Student: The target is a lipocalin family protein from Pontibacter: MKLTTIRSLLFALSILSFLTSCEKDEEDSELSRTELLTAETWNGDRILIGGQDAADYPGAANLVPDPKSLRITFNTDGTFTGQYTQNGQTIPASGNWELSEDEQTITGDFFGLASEAEIETLTTSNLNLTTTVQLPNFPFPLPAELRLVR

The starting nanobody, numbered sequentially, is: EVQLQASGGGFVQPGGSLRLSCAASGYLSSIPIVGWFRQAPGKEREFVSAILRNGGGATYYADSVKGRFTISRDNSKNTVYLQMNSLRAEDTATYYCAPIDIGAPDVGKEPYDYWGQGTQVTVSS

The predicted pose of the binder on its target:
């Protein structure tokens, strides 16, 4: 018989498993943010800087990676591997990654552009990250979006 | 393409205010970043302020004008405004507005034909 049950780390279980008595929680029917991130490699689609798509500006090719070349795999052990192409050169990357406590922010290394980003969108097939970048030719930092797909 | 034209300059005493307008010849919504720049006699053109179309209309200011100038964008009137308060003698310059392109090699130092006539602001006691 039996089963089963329950539940959140936030609650000590030593007393009662009220965690399961009430309901099917959404966690039983949905992937966690970590499960979504680590499921498979993300491939780059677009890089937007200041609302401008980098692919539309040939002069940006020296400043940011080729958007379609971005690759990153997040591993469940807290490591990542990836690569990108910039100035005709393929650059491998690896290191550690971590979700913030509220799971809205990831730290790591995002293709040489940033070490921290907010998760704007995360689905089974889309990962959109937002951050701030300082381009060498600009007098102010700009918002940037990294749009990845799989 | 869409042209931007600055206007609204004039003479003003120190501590005074002026509002500049940057009118687009077409749809302002087609321009992701609009910037204000200024050039005083004998000096290079320098960045003053910028406003993005996206991201809630994020705004940026040079340190020398922060807290005194406010940039705003009204797409329905195809116009960007620069409200200049607490003006100082060092704000005297010709003011220009222009698109800012992420592919530009050196923002603010584009060729002469990139810029319009600008509008003169003179702050004098």
């Amino acid at each position: 018989m039996k089963l089963t049950t329950i539940r959140s780390l936030l609650f000590a279980l030593s007393i009662l498993s009220f965690l399961t008595s009430c309901e099917k929680d959404e966690e039983d029917s949905e992937l966690s943010r970590t499960e979504l991130l680590t499921a498979e490699t993300w491939n780059g689609d677009r890089i937007l800087i200041g609302g401008q798509d980098a692919a539309d500006y040939p002069g940006a090719a020296n400043l940011v990676p080729d958007p379609k070349s971005l690759r990153i795999t997040f591993n469940t052990d807290g490591t990542f591997t990836g690569q990108y192409t910039q100035n005709g050169q393929t650059i491998p990357a690896s290191g550690n990654w971590e979700l913030s406590e509220d799971e809205q922010t990831i730290t790591g290394d995002f293709f040489g552009l940033a070490s921290e980003a907010e998760i704007e969108t995360l689905t089974t097939s889309n990962l959109n990250l937002t951050t701030t970048v300082q381009l060498p030719n600009f007098p102010f930092p700009l918002p940037a979006e990294l749009r990845l797909v799989r | 393409e869409v042209q931007l034209q600055a206007s609204g300059g004039g003479f003003v005493q120190p501590g005074g205010s002026l509002r500049l307008s940057c009118a687009a010849s077409g749809y302002l919504s087609s321009i992701p970043i609009v910037g204000w720049f200024r050039q005083a006699p004998g000096k290079e053109r320098e960045f003053v302020s910028a406003i993005l179309r996206n991201g809630g209309g994020a705004t940026y200011y040079a340190d020398s004008v922060k807290g005194r100038f406010t940039i705003s964008r009204d797409n329905s009137k195809n116009t960007v405004y620069l409200q200049m308060n607490s003006l100082r003698a060092e704000d005297t310059a010709t003011y220009y507005c222009a698109p800012i392109d992420i592919g530009a090699p050196d923002v603010g130092k584009e060729p002469y034909d990139y810029w319009g006539q600008g509008t003169q602001v003179t702050v004098s006691s």

Tutor: All structures and binding changes here are computed predictions, not laboratory measurements.

Student: The binder's CDR2 Leu52 touches target Gly50 and Pro143, and its CDR3 Ile102 meets target Ile49, Gln52, Tyr57 and Phe138. Does the L52Y, I102L variant show enhanced affinity?

Tutor: No, predicted affinity is greatly diminished, so the start remains the running best. Tyr52 adds target Leu142, but binder residues 100 and 102 lose their backbone hydrogen bonds to target Gln52, which may be the cost.

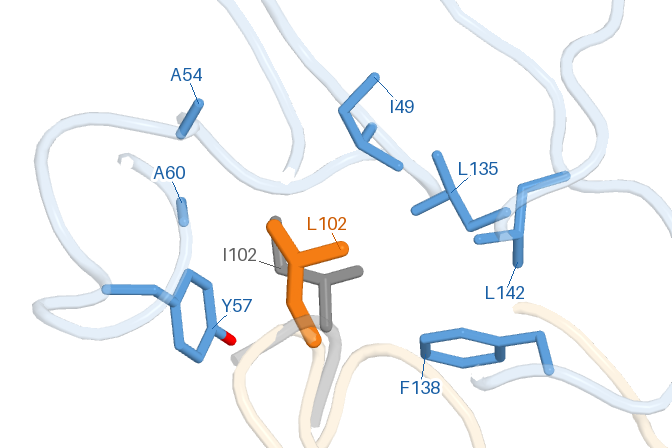
I102L near target Ile49, Tyr57 and Phe138, with old side chains gray, new ones orange and target residues blue. Each close-up shows one of several predicted models, with close polar atoms joined by dashes; the description keeps to bonds found in a majority of the models.

Student: CDR1 Ile33 touches target Gly50, and CDR3 Val107 rests against target Asn137, Phe138 and Pro139. Would I33M with V107T make binding worse or better?

Tutor: Much worse, as modelled. Met33 shifts to target Phe140 and Leu142, while Thr107 makes no lasting contact. Its hydroxyl may suit that largely nonpolar loop poorly.

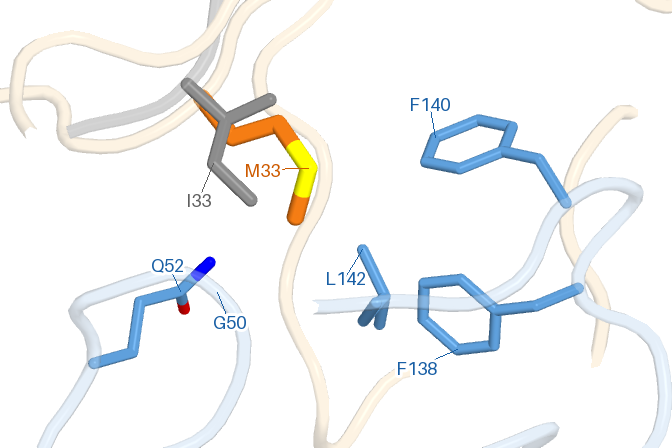
I33M near target Gly50, Phe140 and Leu142.

Student: Binder Ala50 touches target Phe140, and Gly103 grazes target Tyr57, Gly59 and Ala60. What do A50I and G103D do to complex formation?

Tutor: They are predicted to leave it about the same, and neither is kept. Ile50 still meets Phe140 and Asp103 hydrogen-bonds to Gly59's backbone, but lost contacts along target residues 138–140 may offset that.

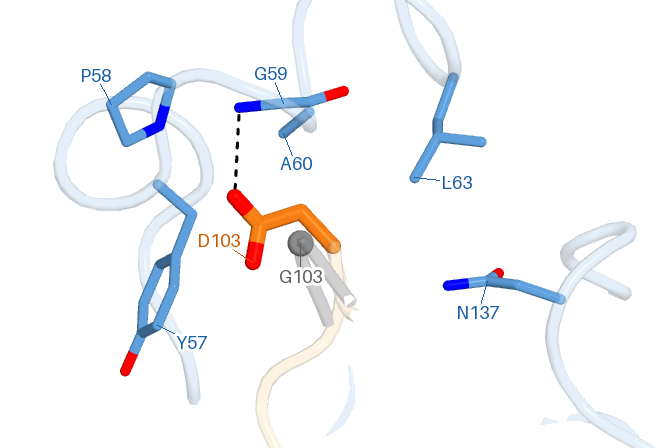
G103D near target Tyr57, Gly59 and Ala60.

Student: Binder Asp101 touches target Tyr57, Ile102 bonds to target Gln52, and Val107 meets target Phe138. Do D101I, I102H and V107L enhance affinity?

Tutor: No, computed affinity falls sharply. The pose shifts, Ile101 only grazes the target, and His102 and Leu107 lose steady contact. Polar histidine may fit badly between target Ile49 and Phe138.

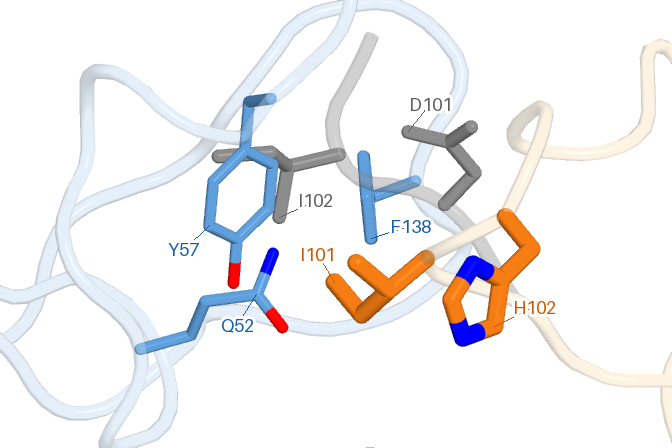
I102H and D101I near target Gln52, Tyr57 and Phe138, with the old binder laid onto the new pose.

Student: CDR1 Pro32 touches target Gln52, and Asp101 target Tyr57. Would P32Y with D101H be worse or better?

Tutor: Better, by prediction, making this the running best. Tyr32 covers target Gly51 as well as Gln52, and His101 keeps Tyr57. The broader ring at 32 may help, though neither swap is isolated.

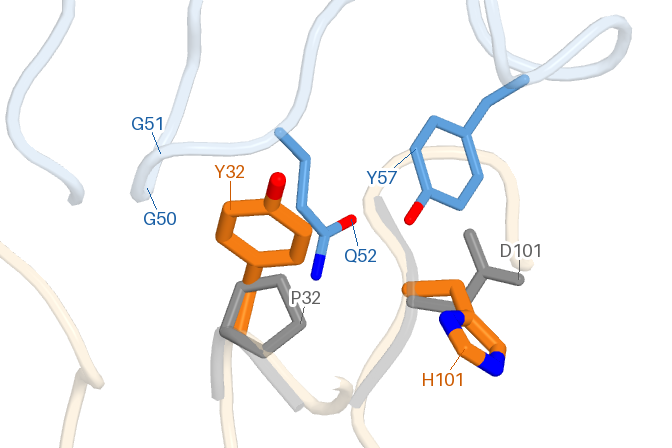
P32Y and D101H near target Gly51, Gln52 and Tyr57.

Student: His101 lies against target Tyr57, which Gly103 only brushes. How do H101D and G103Y affect complex formation?

Tutor: It is predicted to be disfavoured, so both are dropped. Tyr103 reaches target Ala54, Ala60 and Leu63 and hydrogen-bonds to the backbone of target Ile49 and Gln52. However, binder Ile102 loses Ala54 and Tyr57, suggesting the neighbours compete for space.

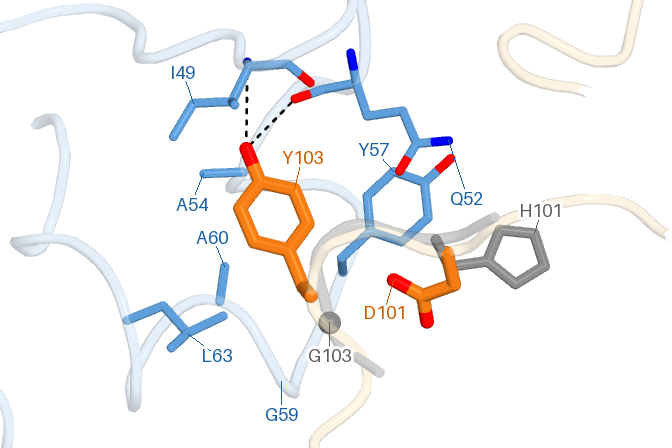
G103Y and H101D near target Ile49, Gln52, Tyr57 and Leu63.

Student: CDR2 Gly55 and CDR3 Tyr112 have no lasting target contact, while Ile102 reaches target Ile49, Gln52, Ala54, Tyr57, Ala60 and Leu135. Do G55Y, I102V and Y112P enhance affinity?

Tutor: Yes, predicted affinity is enhanced, and all three enter the running best. Tyr55 lies against target Gly50 and Pro143 and hydrogen-bonds to target Glu145 and Gly51's backbone, a plausible source of the gain. Val102 reaches less far but keeps its Gln52 bond. Pro112 stays off the target.

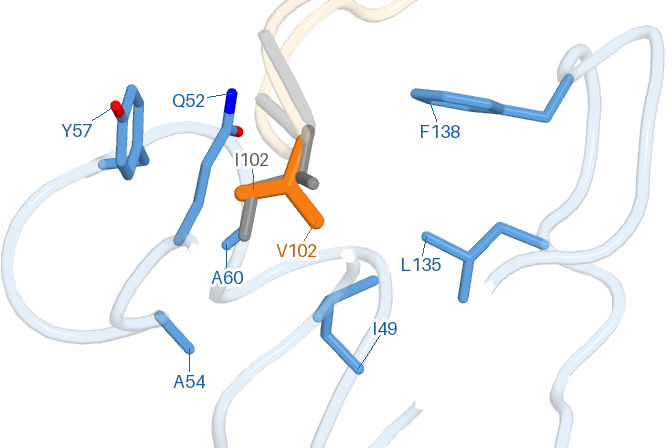
I102V near target Ile49, Gln52 and Tyr57.

Student: Tyr55 now bonds to target Gly51 and Glu145, and Val102 touches target Ile49, Gln52 and Tyr57. Would Y55A with V102I be worse or better?

Tutor: Worse, as modelled. Ile102 regains its wider reach, but Ala55 keeps only target Pro143. That suggests the tyrosine matters more than extra bulk at 102.

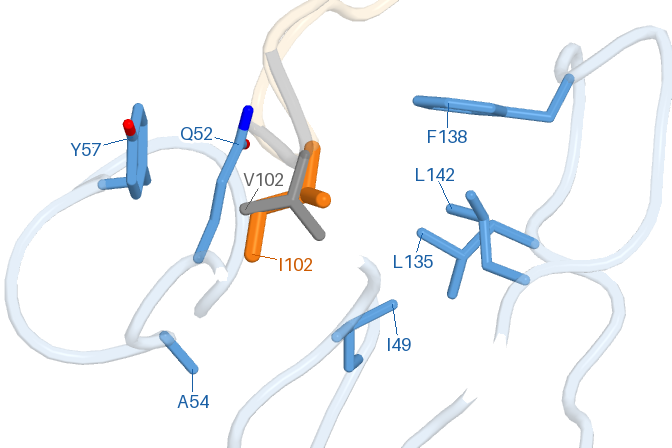
V102I near target Ile49, Ala54 and Leu135.

Student: His101 still touches target Tyr57, and Gly103 skims target Gly59 and Ala60. How do H101D and G103Y affect complex formation on this background?

Tutor: It is predicted to be favoured, giving a new running best. Tyr103 hydrogen-bonds to the backbone of target Ile49, Gln52 and Ala54 and reaches target Leu63 and Val64. Val102 trades Tyr57 for target Phe138 and Leu142. Perhaps valine leaves room that isoleucine did not, although positions 55 and 112 also differ from the earlier attempt.

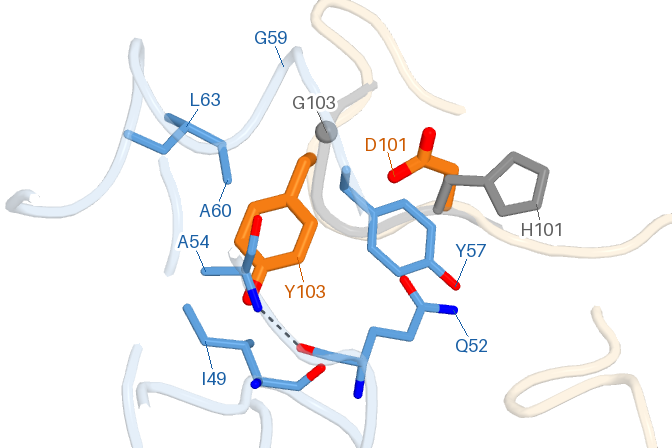
G103Y and H101D near target Ile49, Ala54, Tyr57 and Leu63.

Student: Asp101 touches target Tyr57, and Tyr103 fills the space between target Ile49 and Leu63. Do D101E and Y103N enhance affinity?

Tutor: No, predicted affinity is diminished. Glu101 leaves Tyr57, and Asn103 touches it while bonding to target Pro58's backbone. The binder's backbone bonds to target Gln52 vanish, perhaps because asparagine is too short to anchor the loop.

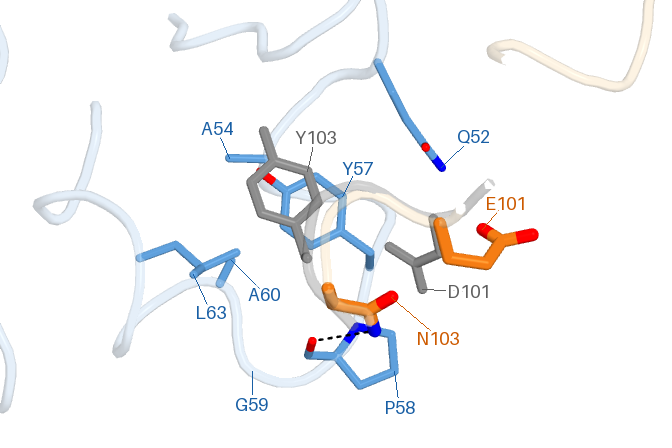
Y103N and D101E near target Gln52, Tyr57 and Pro58.

Student: Ile33 touches target Gly50, and Val107 target Phe138. Would I33G with V107I be worse or better?

Tutor: Far worse, in the prediction. Ile107 keeps Phe138, but Gly33 loses contact. Glycine may also loosen CDR1, since the contacts alone hardly explain so large a drop.

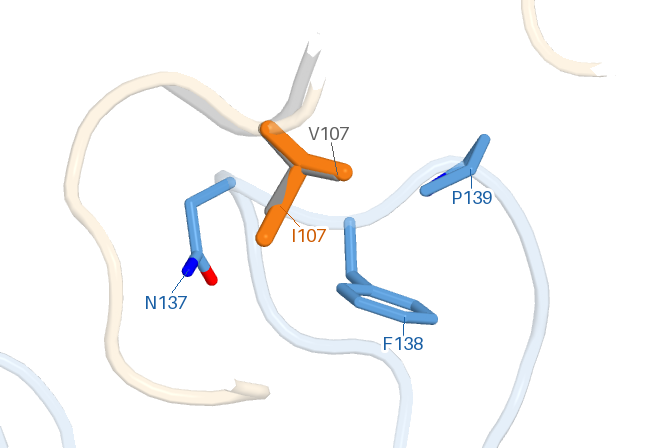
V107I near target Asn137, Phe138 and Pro139.

Student: Tyr32 covers target Gly51 and Gln52, and Tyr55 bonds to target Gly51 and Glu145. What do Y32D and Y55V do to complex formation?

Tutor: It is predicted to be disfavoured. Asp32 retains only Gln52, and Val55 only target Pro143. Both probably lack the reach to cover the target's glycine turn, and valine's side chain cannot hydrogen-bond.

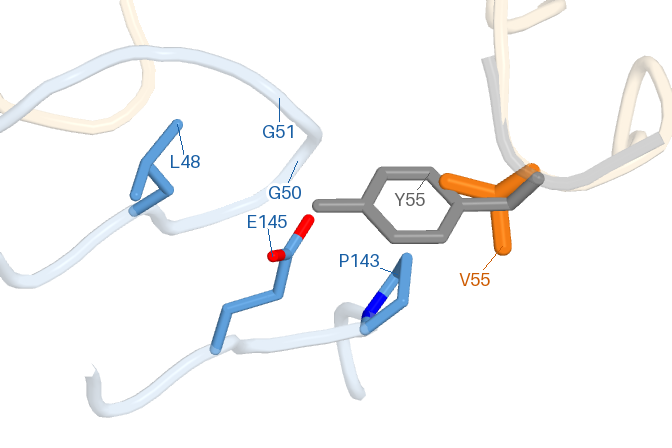
Y55V near target Gly51, Pro143 and Glu145.

Student: Ile33 meets target Gly50, and Tyr103 lies against target Tyr57 and Leu63. Do I33S and Y103R enhance affinity?

Tutor: No, predicted affinity is greatly diminished. The binder gets no reliable placement, so contacts cannot explain the loss.

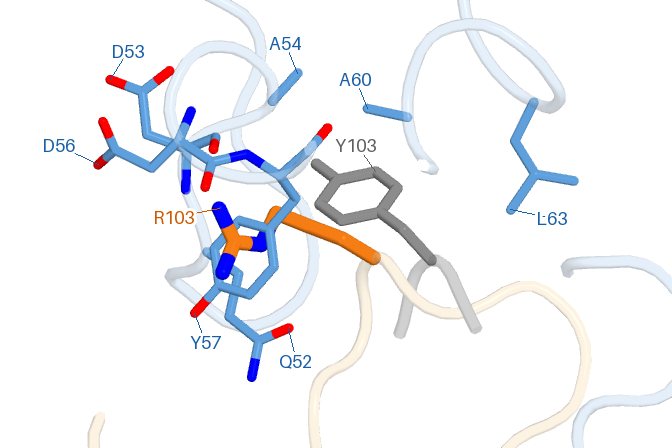
Y103R near target Ala54, Tyr57 and Leu63, with the variant laid onto the earlier design's pose.

Student: Val102 touches target Ile49, Gln52, Phe138 and Leu142, while Tyr103 bonds to the target's backbone. Would V102I with Y103V be worse or better?

Tutor: Much worse, as computed. Ile102 keeps only Ile49 and Gln52. Val103 still touches target Tyr57 and Leu63 but makes no hydrogen bonds, so nonpolar contact alone seems a poor substitute.

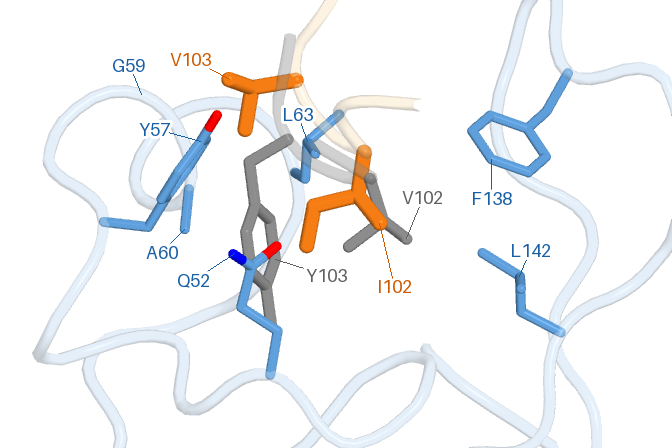
Y103V and V102I near target Gln52, Tyr57 and Leu63.

Student: Asp101 meets target Tyr57, Tyr103 reaches target Leu63 and Val64, and Val107 touches target Phe138. How do D101I, Y103E and V107I affect complex formation?

Tutor: It is predicted to be disfavoured. Ile101 and Ile107 keep their partners, but Glu103 meets only target Tyr57 and Gly59, bonding to the latter's backbone. Its charge may keep it out of the nonpolar recess.

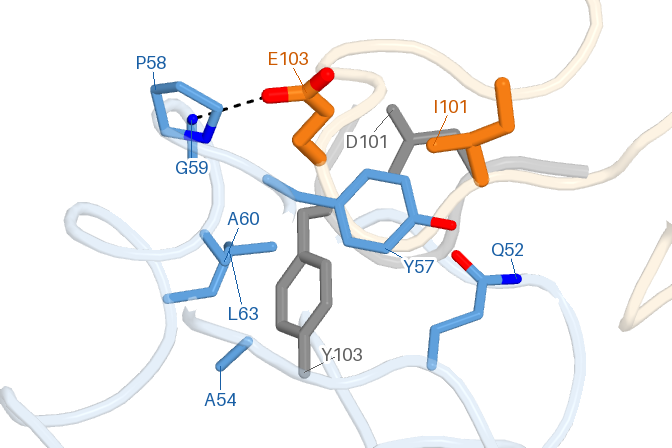
Y103E and D101I near target Tyr57, Gly59 and Leu63.

Student: Tyr55 bonds to target Glu145, and Tyr103 to the backbone of target Ile49, Gln52 and Ala54. Do Y55D and Y103K enhance affinity?

Tutor: No, modelled affinity drops steeply. Asp55 loses contact, possibly repelled by Glu145, and Lys103 touches only target Tyr57 and Pro58. The binder's backbone bonds to Gln52 also disappear.

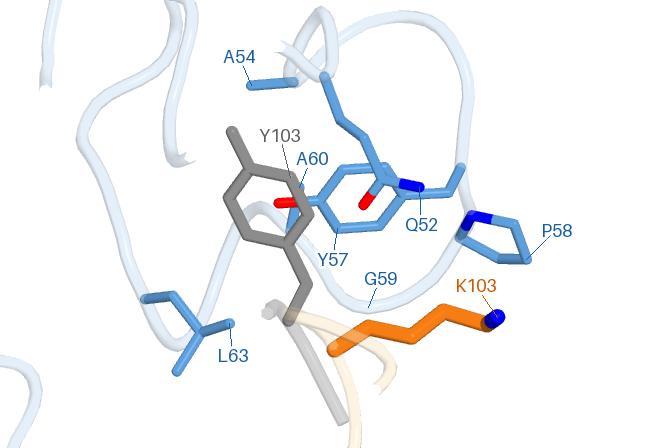
Y103K near target Tyr57 and Pro58.

Student: Tyr32 rests on target Gly51 and Gln52, and Ile33 on target Gly50. Would Y32F with I33Y be worse or better?

Tutor: Far worse, by prediction. Phe32 only brushes its partners. Tyr33 adds target Phe140 and Leu142, while binder Ala50 loses Phe140, so the ring may disturb existing packing.

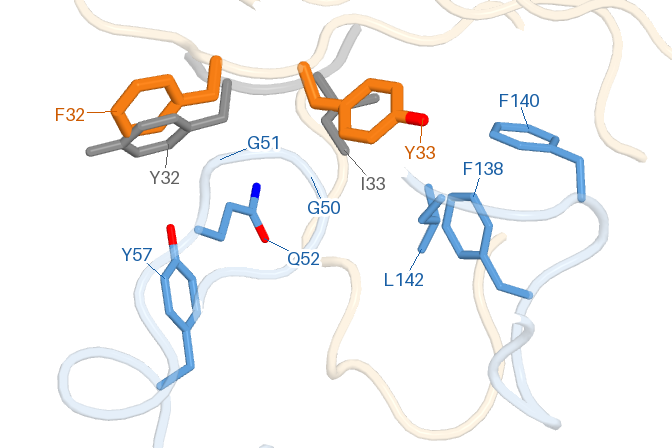
I33Y and Y32F near target Gly50, Gln52 and Phe140.

Student: Ile33 touches target Gly50, Tyr55 bonds to target Glu145, and Val102 sits between target Ile49 and Phe138. What do I33L, Y55M and V102G do to complex formation?

Tutor: It is predicted to be strongly disfavoured. Leu33 leaves Gly50, Met55 keeps only target Gly51, and Gly102 retains just its backbone bond to target Gln52. Packing thins at each site, so all may contribute.

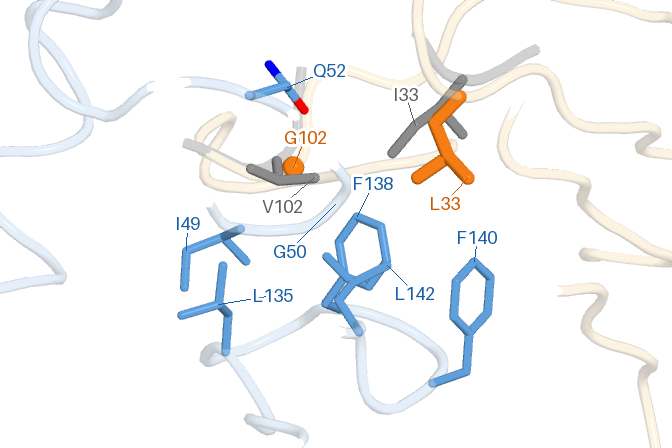
V102G and I33L near target Ile49, Gly50 and Phe138.

Student: Which design is best overall?

Tutor: The one carrying P32Y, G55Y, I102V, G103Y and Y112P, with Asp101 restored. It is predicted to bind far better than the start, with a confidently modelled interface: EVQLQASGGGFVQPGGSLRLSCAASGYLSSIYIVGWFRQAPGKEREFVSAILRNYGGATYYADSVKGRFTISRDNSKNTVYLQMNSLRAEDTATYYCAPIDVYAPDVGKEPPDYWGQGTQVTVSS

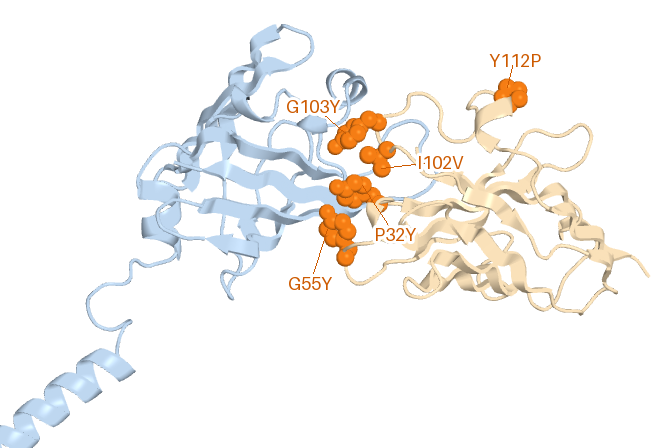
The whole final complex, target pale blue and binder pale orange, with changed side chains as orange spheres.

Student: What does this target want from a binder?

Tutor: The predictions favour tyrosines that both pack and hydrogen-bond: one at 55, reaching target Gly51 and Glu145, and one at 103, between target Ile49 and Leu63. Alongside the latter, they favour compact, nonpolar Val102, with binder residues 100 and 102 bonding through their backbone to target Gln52.

They also favour Tyr32 and Ile33 over the target's glycine turn, and nonpolar contact with target Phe138 and Phe140 from binder Phe47, Ala50, Tyr60, Ile100 and Val107. Position 101 accepts aspartate or histidine, depending on context.

They argue against replacing Ile33, or exchanging Tyr55 or Tyr103 for smaller or charged residues. Since swaps always come in combination, each preference remains an inference.